Single-residue edits in a nanobody designed against hydroxyisourate hydrolase

The nanobody covered a surface of hydroxyisourate hydrolase from an unclassified Acidisoma, formed mainly by strands and a loop near the N-terminus together with strands and loops near the C-terminus. All structures and binding changes described here were predicted by computer, and none was measured experimentally.

Target sequence: MSADATKGRLSLHVLDTARGRAGDGLAFTLARIDAAGDRVMLGHWMTDEGGRWLLDQTVIPLEAATYEVVFEADAYQRRLGQDSFYDRIAIRFRVTEPSGHYHIPLILSPYGYSTYRGG

Starting nanobody: QVQLQESGGGLVQAGGSLRLSCTYSGQISSIILLGWFRQAPGKERETVATILASDNYAQYADAVKGRFTISRDNAKDTVYLEMNSLKPEDTAVYYCASIDITEDGDFERNWGQGTQVTVSS

The two are predicted to dock like this:
């Protein structure tokens, strides 16, 4: 996409630390949180073979709002033959500038996770 | 960037033991995970063991649990794979890898060159 066609970016990248590789095929949902605090569901997806996902803004424009990503950690681990301490991992974050770049890595371990805003 | 150098591979009889070493250098503070992987001829590269940089929590593939141990020596910037009760099916090229946080806040995996382990029957 050209810089003129894209005002900002929202992307995810998952690392599976137990296996030392990308979190391929990790299902998640994305919601926008409205003024009443309710979730407005935007869709559901899976990470690709590289553990990545990028919001398609031609379908869902990125807006200034609070968002929530919920990763289906249990389904992921059970598909790979592992017990999971986490059933789901919810990450809530604010987009204040829709033209900004919001990269949200998830570093997933069996008994811990980290997330942060990347570049 | 992180550079990785394996050593300790070789030929060993079934039932024997071998210790692999991997020294890492460069921007080592960016490392979040270290691991050992292996690739037998005609097969995909598979995870053997991983260790978290933050707390040394280790995970193992089912095929090696109870026989292999991953460990670190932070004073020597070295990760080890202690392999006991070796079987012919453990024959493979063994690779050390790190996963590091990049300058743009993402992460990527870096590989060593590999070291051959051959287990004779």
């Amino acid at each position: 996409m050209s810089a003129d066609a894209t005002k900002g970016r929202l992307s995810l990248h998952v690392l599976d630390t137990a296996r030392g590789r990308a979190g391929d095929g990790l299902a998640f949902t994305l919601a926008r949180i409205d003024a009443a605090g309710d979730r407005v569901m935007l869709g559901h997806w899976m990470t690709d073979e590289g553990g990545r996902w990028l919001l398609d803004q031609t379908v869902i424009p990125l807006e200034a709002a609070t968002y929530e990503v919920v990763f289906e950690a249990d389904a992921y681990q059970r598909r790979l033959g592992q017990d999971s301490f986490y059933d789901r991992i919810a990450i809530r974050f604010r987009v204040t500038e829709p033209s900004g770049h919001y990269h949200i890595p998830l570093i997933l371990s069996p008994y811990g996770y980290s997330t942060y805003r990347g570049g | 960037q992180v550079q990785l150098q394996e050593s300790g591979g070789g030929l060993v009889q079934a039932g024997g033991s071998l210790r692999l070493s991997c020294t890492y250098s460069g921007q080592i503070s960016s490392i979040i995970l270290l691991g050992w992987f292996r690739q037998a001829p005609g097969k995909e590269r598979e995870t053997v063991a991983t260790i978290l940089a933050s707390d040394n929590y280790a995970q193992y593939a089912d095929a090696v649990k109870g026989r292999f141990t991953i460990s670190r020596d932070n004073a020597k910037d070295t990760v080890y794979l202690e392999m006991n009760s070796l079987k012919p099916e453990d024959t493979a090229v063994y690779y050390c890898a790190s996963i590091d946080i990049t300058e743009d806040g993402d992460f990527e995996r870096n590989w060593g060159q590999g070291t051959q382990v051959t287990v004779s029957s």

Residues are numbered sequentially along each chain, not by an antibody scheme. The target site comprised a hydrophobic patch (L15, P105, I107), a polar group (H13, R52, H103), the T17 to R21 segment, the S109 to Y111 segment and the Y116 to G119 tail. Each variant made one edit to the running best, initially the starting nanobody, and was compared with it.

(1) G105R replaced a CDR3 glycine whose backbone hydrogen-bonded to target Y116. The variant ranked better and became the running best. Arginine kept that bond, added hydrogen bonds to the backbone of target R117 and G118, and lay against G118. The gain probably came from a long hydrogen-bond donor reaching the target's tail, where glycine offered no side chain.

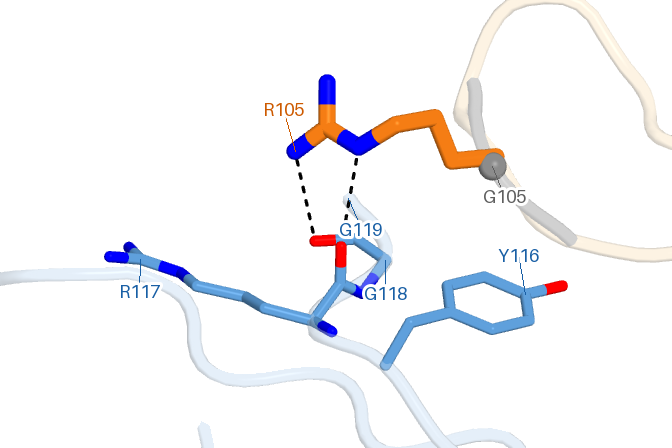
Close-up of G105R, with the old residue in gray, the new side chain in orange and target Y116, R117, G118 and G119 in blue. Here and below, any dashes link polar atoms that lie close in one sampled model; the text goes by what most predictions agree on, which may be fewer bonds.

(2) L52E changed a CDR2 leucine that rested on target T17. Predicted binding was stronger, and the edit joined G105R in the running best. Glutamate hydrogen-bonded to target T17 and S109, although binder R105 lost its bond to the target G118 backbone. These hydroxyl-bearing target residues appeared to suit a hydrogen-bond acceptor better than a hydrocarbon.

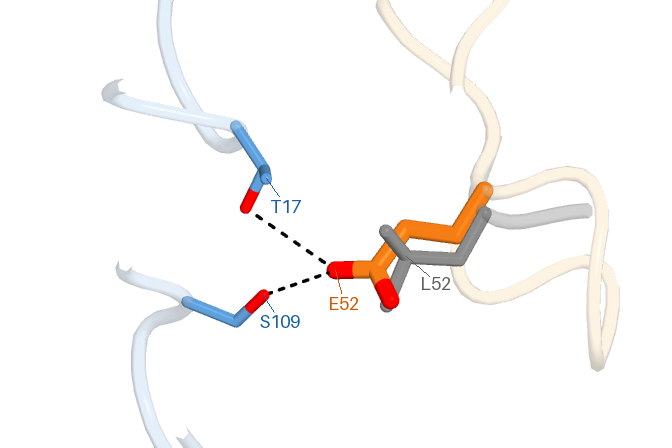
L52E beside target T17 and S109.

(3) I32L altered a CDR1 isoleucine in contact with target L15 and I107. The result was a predicted loss, and I32 was retained. Leucine only grazed the same residues, suggesting that moving the side-chain branch loosened the fit to the hydrophobic patch despite the unchanged size.

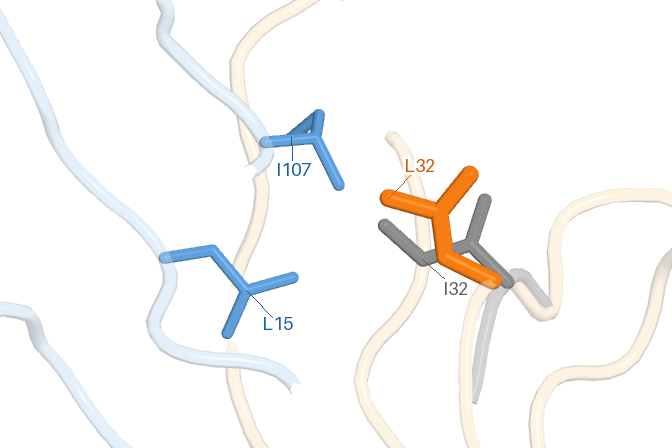
I32L with target L15 and I107.

(4) R105I replaced the CDR3 arginine, which in the running best lay against target Y116 and G118. It also hydrogen-bonded to the target R117 backbone and, through its own backbone, to Y116. The variant ranked far worse and was dropped. Isoleucine kept the packing without the hydrogen bonds, and binder T50 lost its bond to the target A18 backbone. Its side chain cannot donate a hydrogen bond, and its beta branch may also have disturbed the loop.

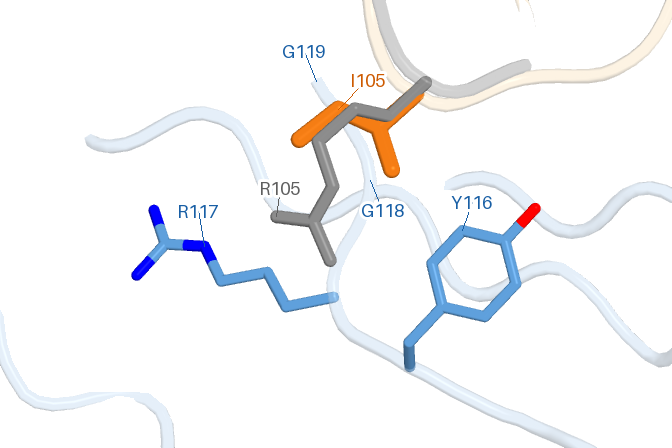
R105I beside target residues Y116 to G119.

(5) R105F put an aromatic ring in place of the same arginine on target Y116, R117 and G118. Predicted binding was weaker, so R105 stayed. Phenylalanine touched Y116 and preserved the backbone hydrogen bond to it, but no longer engaged R117 or G118. The surviving bond may explain why this loss was smaller than with isoleucine.

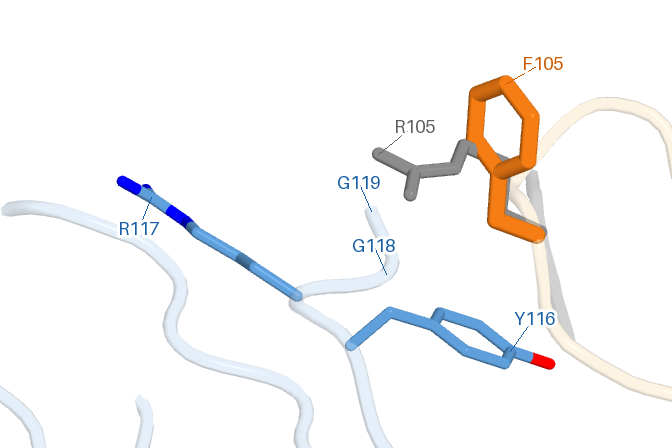
R105F with target Y116, R117, G118 and G119.

(6) D106Y changed a CDR3 aspartate that sat against target H13 and H103, hydrogen-bonded to them and formed a salt bridge with target R52. A large predicted loss followed, and the edit was discarded. Of these contacts, tyrosine kept only the packing against H103. Binder L33 gained contact with target G20, while binder T50 lost its bond to the target A18 backbone. A bulky neutral ring presumably could not stand in for a compact carboxylate among histidines and an arginine.

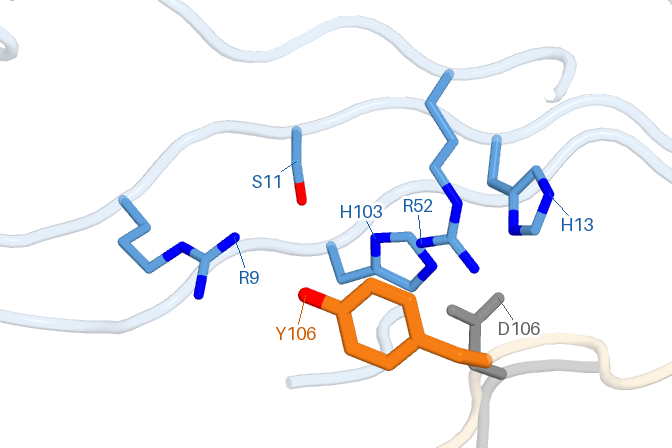
D106Y among target R9, S11, H13, R52 and H103.

(7) F107L replaced the CDR3 phenylalanine that spanned target H13, V14, L15, P105 and I107. Predicted binding was much weaker, and F107 was kept. The variant could not be placed reliably on the target, so its contacts were unknown. Leucine, although hydrophobic, may have lacked the broad, flat surface needed to cover this patch.

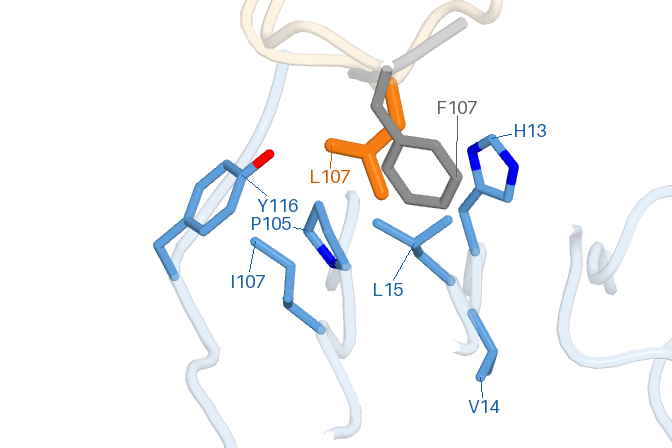
F107L with target H13, V14, L15, P105, I107 and Y116.

(8) T50Q altered a CDR2 threonine that hydrogen-bonded to the backbone of target T17 and A18. The variant ranked far worse and was set aside. Its modelled position was too uncertain to assign contacts. Glutamine can also form hydrogen bonds, but its polar group probably extended too far for a backbone lying within reach of threonine.

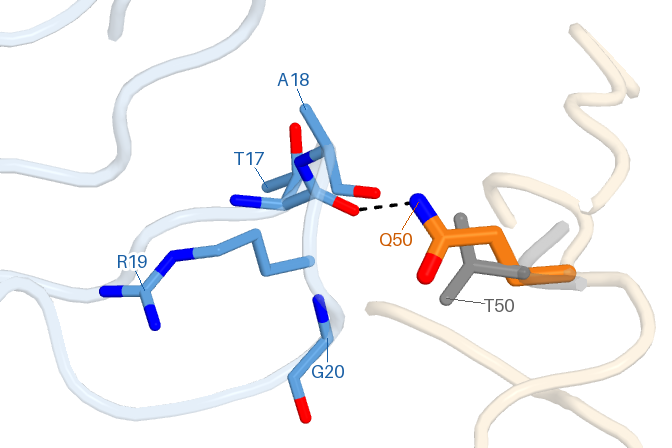
T50Q beside target T17, A18, R19 and G20.

(9) L33M changed a CDR1 leucine that leaned on target T17. The variant ranked worse, leaving L33 in place. Methionine touched target G20 as well as T17, while binder F107 lost contact with target I107. The longer side chain may have gained its extra reach at the cost of packing nearby.

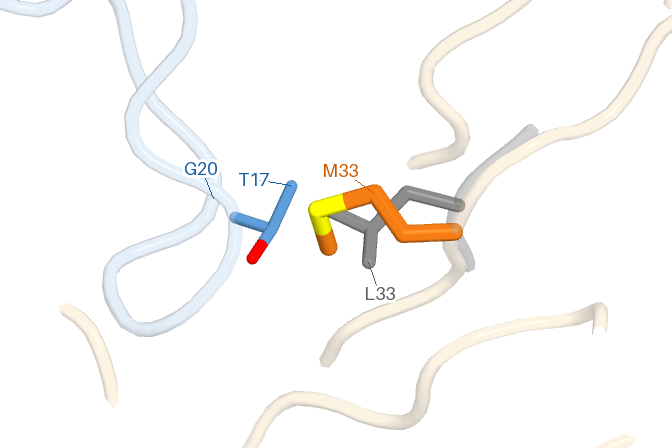
L33M with target T17 and G20.

(10) D104Y replaced a CDR3 aspartate joined to target G119 by a backbone-to-backbone hydrogen bond. Predicted binding weakened, and the edit was not kept. The bond persisted, tyrosine added no contact, and binder F107 no longer touched target I107. The local contacts did not explain the loss, though an indirect effect on CDR3 was possible.

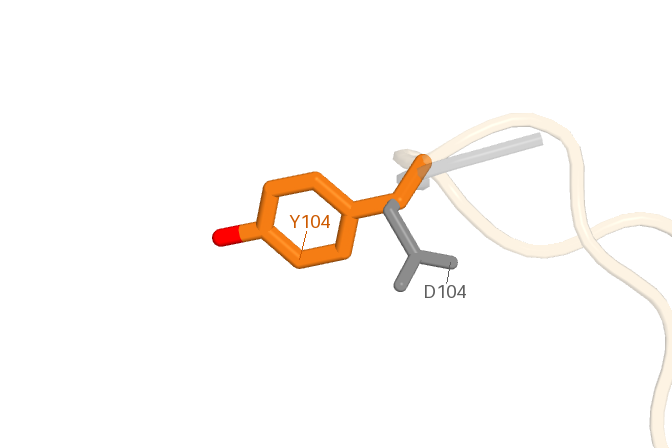
Close-up of D104Y, with no target residue near enough to be drawn.

(11) I99L altered a CDR3 isoleucine lying against target L15 and G20. The predicted loss was large, and the running best was unchanged. No dependable arrangement of the complex emerged. Because these side chains are isomers, shape was a likelier cause than size or hydrophobicity.

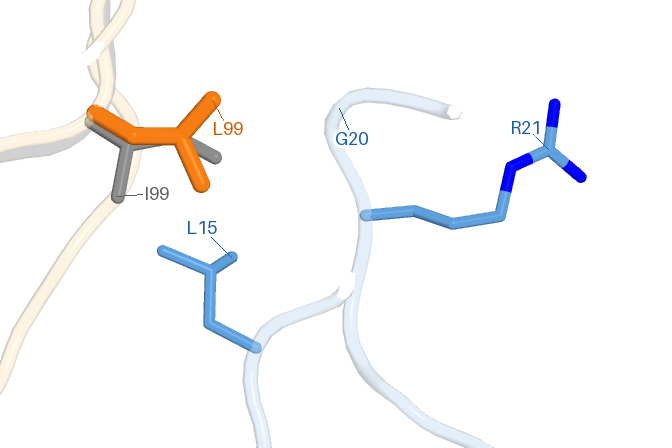
I99L beside target L15, G20 and R21.

(12) I101L changed a CDR3 isoleucine that only brushed target Y116. The variant ranked worse and was dropped. Leucine made similarly marginal contact, and binder F107 lost contact with target I107. Position 101 may have helped to shape the loop, but its own target contacts offered no explanation.

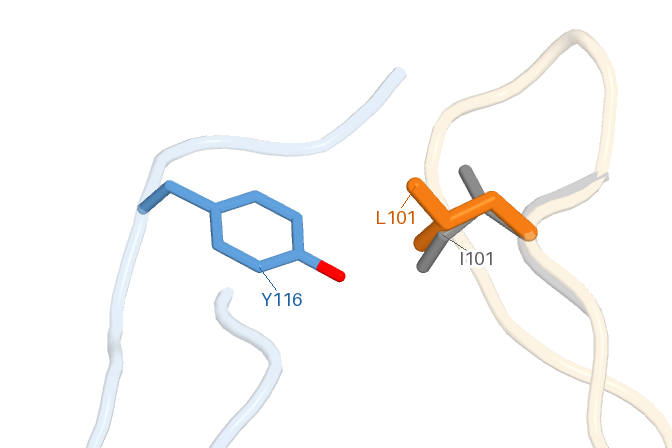
I101L near target Y116.

(13) I99W introduced tryptophan in place of the CDR3 isoleucine on target L15 and G20. This gave a predicted gain and was carried forward with L52E/G105R. Tryptophan kept those contacts, extended to target R21 and hydrogen-bonded to the G20 backbone, which binder R109 ceased to do. The backbone of binder framework residue R45 also gained a hydrogen bond to target R21. The indole probably helped by combining a broad packing surface with a well-placed NH donor.

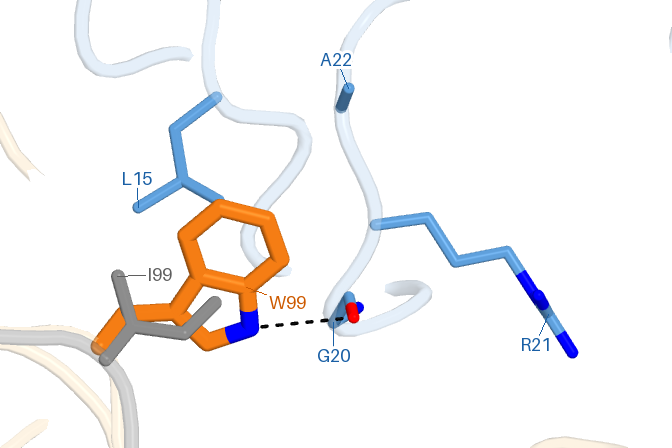
I99W with target L15, G20, R21 and A22.

(14) L33R placed arginine at the CDR1 position where leucine touched target T17. Predicted binding was far weaker, and leucine was retained. The model gave no trustworthy placement for this variant. A long, charged side chain may have been hard to accommodate in a space that leucine fitted.

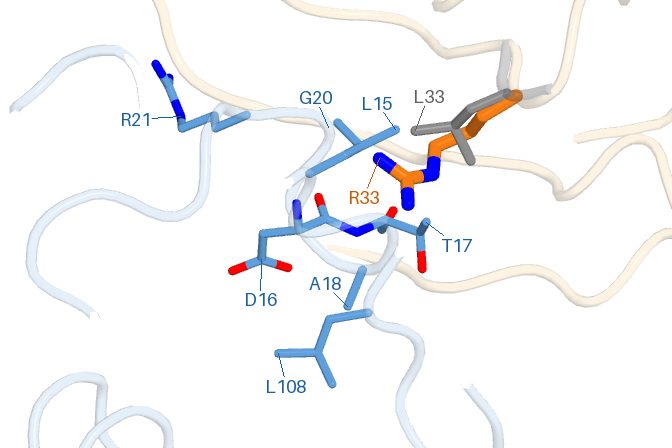
L33R laid onto the earlier design's pose, with target residues including L15, T17, G20 and L108.

(15) F107N substituted a small amide for the CDR3 ring that covered target H13, V14, L15, P105 and I107. The variant ranked far worse and was discarded. Its interface could not be modelled with confidence. Asparagine presumably supplied neither the area nor the nonpolar character that this patch favored.

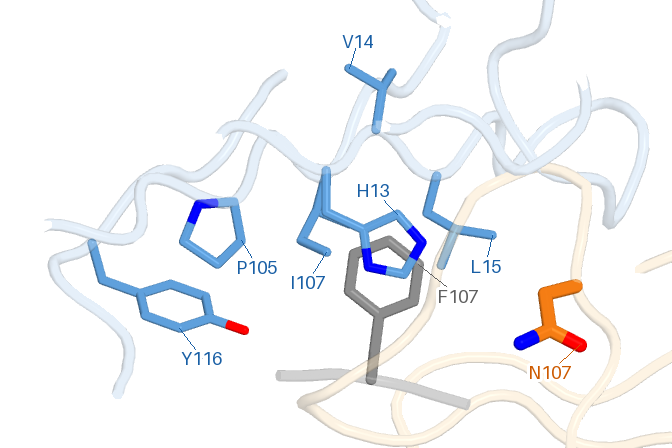
F107N laid onto the earlier design's pose, with target H13, V14, L15, P105, I107 and Y116.

(16) W99N replaced the CDR3 tryptophan that contacted target L15, G20 and R21 and hydrogen-bonded to the G20 backbone. The outcome was a large predicted loss, so W99 stayed. Asparagine touched only L15, and binder R109 regained its bond to the G20 backbone. That this bond did not compensate suggested that the ring's packing was an important part of its contribution.

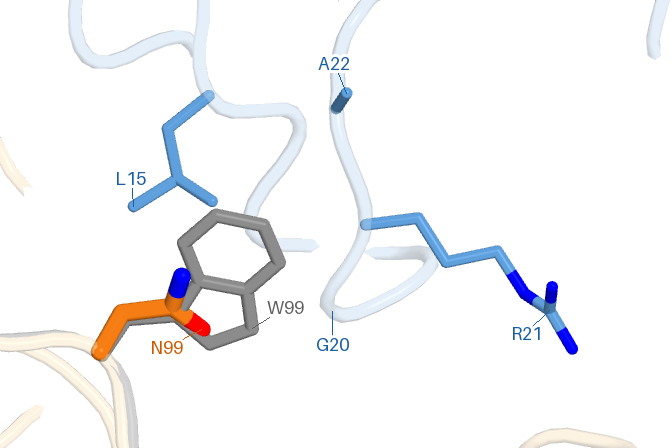
W99N beside target L15, G20, R21 and A22.

(17) F107Q exchanged the CDR3 phenylalanine on target H13, V14, L15, P105 and I107 for glutamine. Predicted binding was much weaker, and the edit was dropped. The placement of the nanobody was uncertain, leaving no contacts to interpret. Together with the leucine and asparagine variants, this pointed to a need for a large aromatic surface.

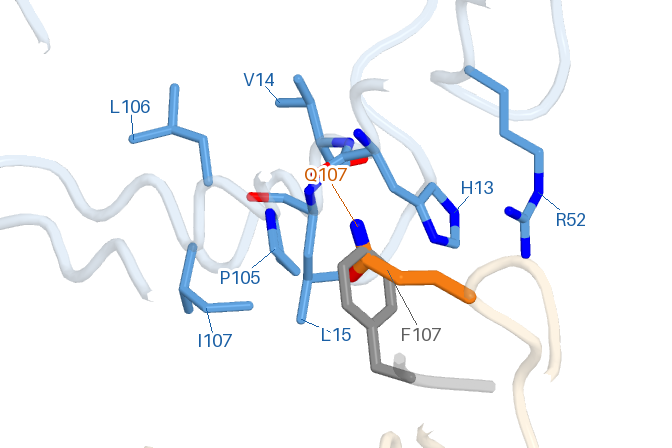
F107Q laid onto the earlier design's pose, with target residues including H13, V14, L15, P105 and I107.

(18) L33T shortened the CDR1 side chain that rested on target T17. The variant ranked far worse and was not kept. Threonine still touched T17, but binder D106 lost its packing against target H13, while binder R109 gained a hydrogen bond to the target G20 backbone. These shifts did not readily explain so large a loss, although the methionine, arginine and threonine variants together suggested a preference for leucine's size, shape and nonpolar character.

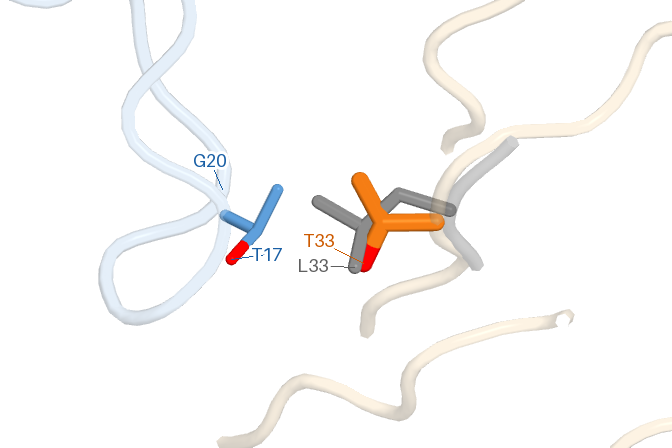
L33T with target T17 and G20.

The best design overall was variant 13, L52E/I99W/G105R. It ranked far better than the starting nanobody, and its interface was predicted with confidence.

Final nanobody: QVQLQESGGGLVQAGGSLRLSCTYSGQISSIILLGWFRQAPGKERETVATIEASDNYAQYADAVKGRFTISRDNAKDTVYLEMNSLKPEDTAVYYCASWDITEDRDFERNWGQGTQVTVSS

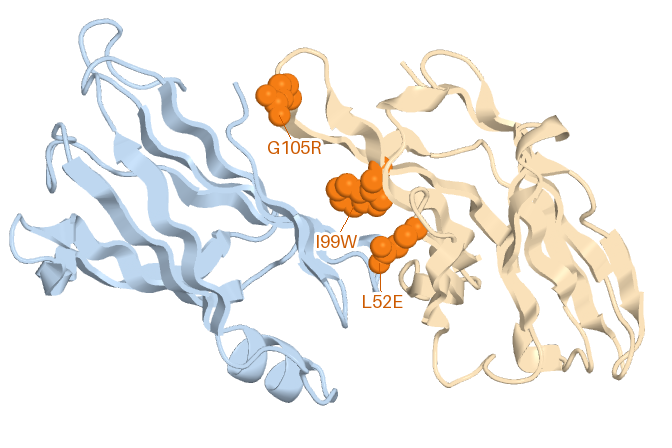
The whole final complex, with the target in pale blue, the binder in pale orange and the L52E/I99W/G105R side chains as orange spheres.

The predictions favored a binder whose CDR3 laid aromatic side chains on the target: F107 across the L15, P105 and I107 patch, and W99 from L15 to G20 and R21. Around these, they favored polar groups matched to their partners in chemistry and reach. Binder D106 supplied a short carboxylate to target H13, R52 and H103, and binder E52 an acceptor to target T17 and S109. Binder T50 offered a small hydroxyl side chain to the target T17 and A18 backbone, and binder R105 a long donor to the target's tail.

The predictions disfavored smaller or polar replacements for the binder's aromatics, bulky uncharged residues at its positions 104 to 106, and a longer side chain at position 50. They also favored keeping binder I32, L33 and I101, despite their modest contacts. Aliphatic residues were not interchangeable on this surface, as every isoleucine-to-leucine edit tried weakened predicted binding.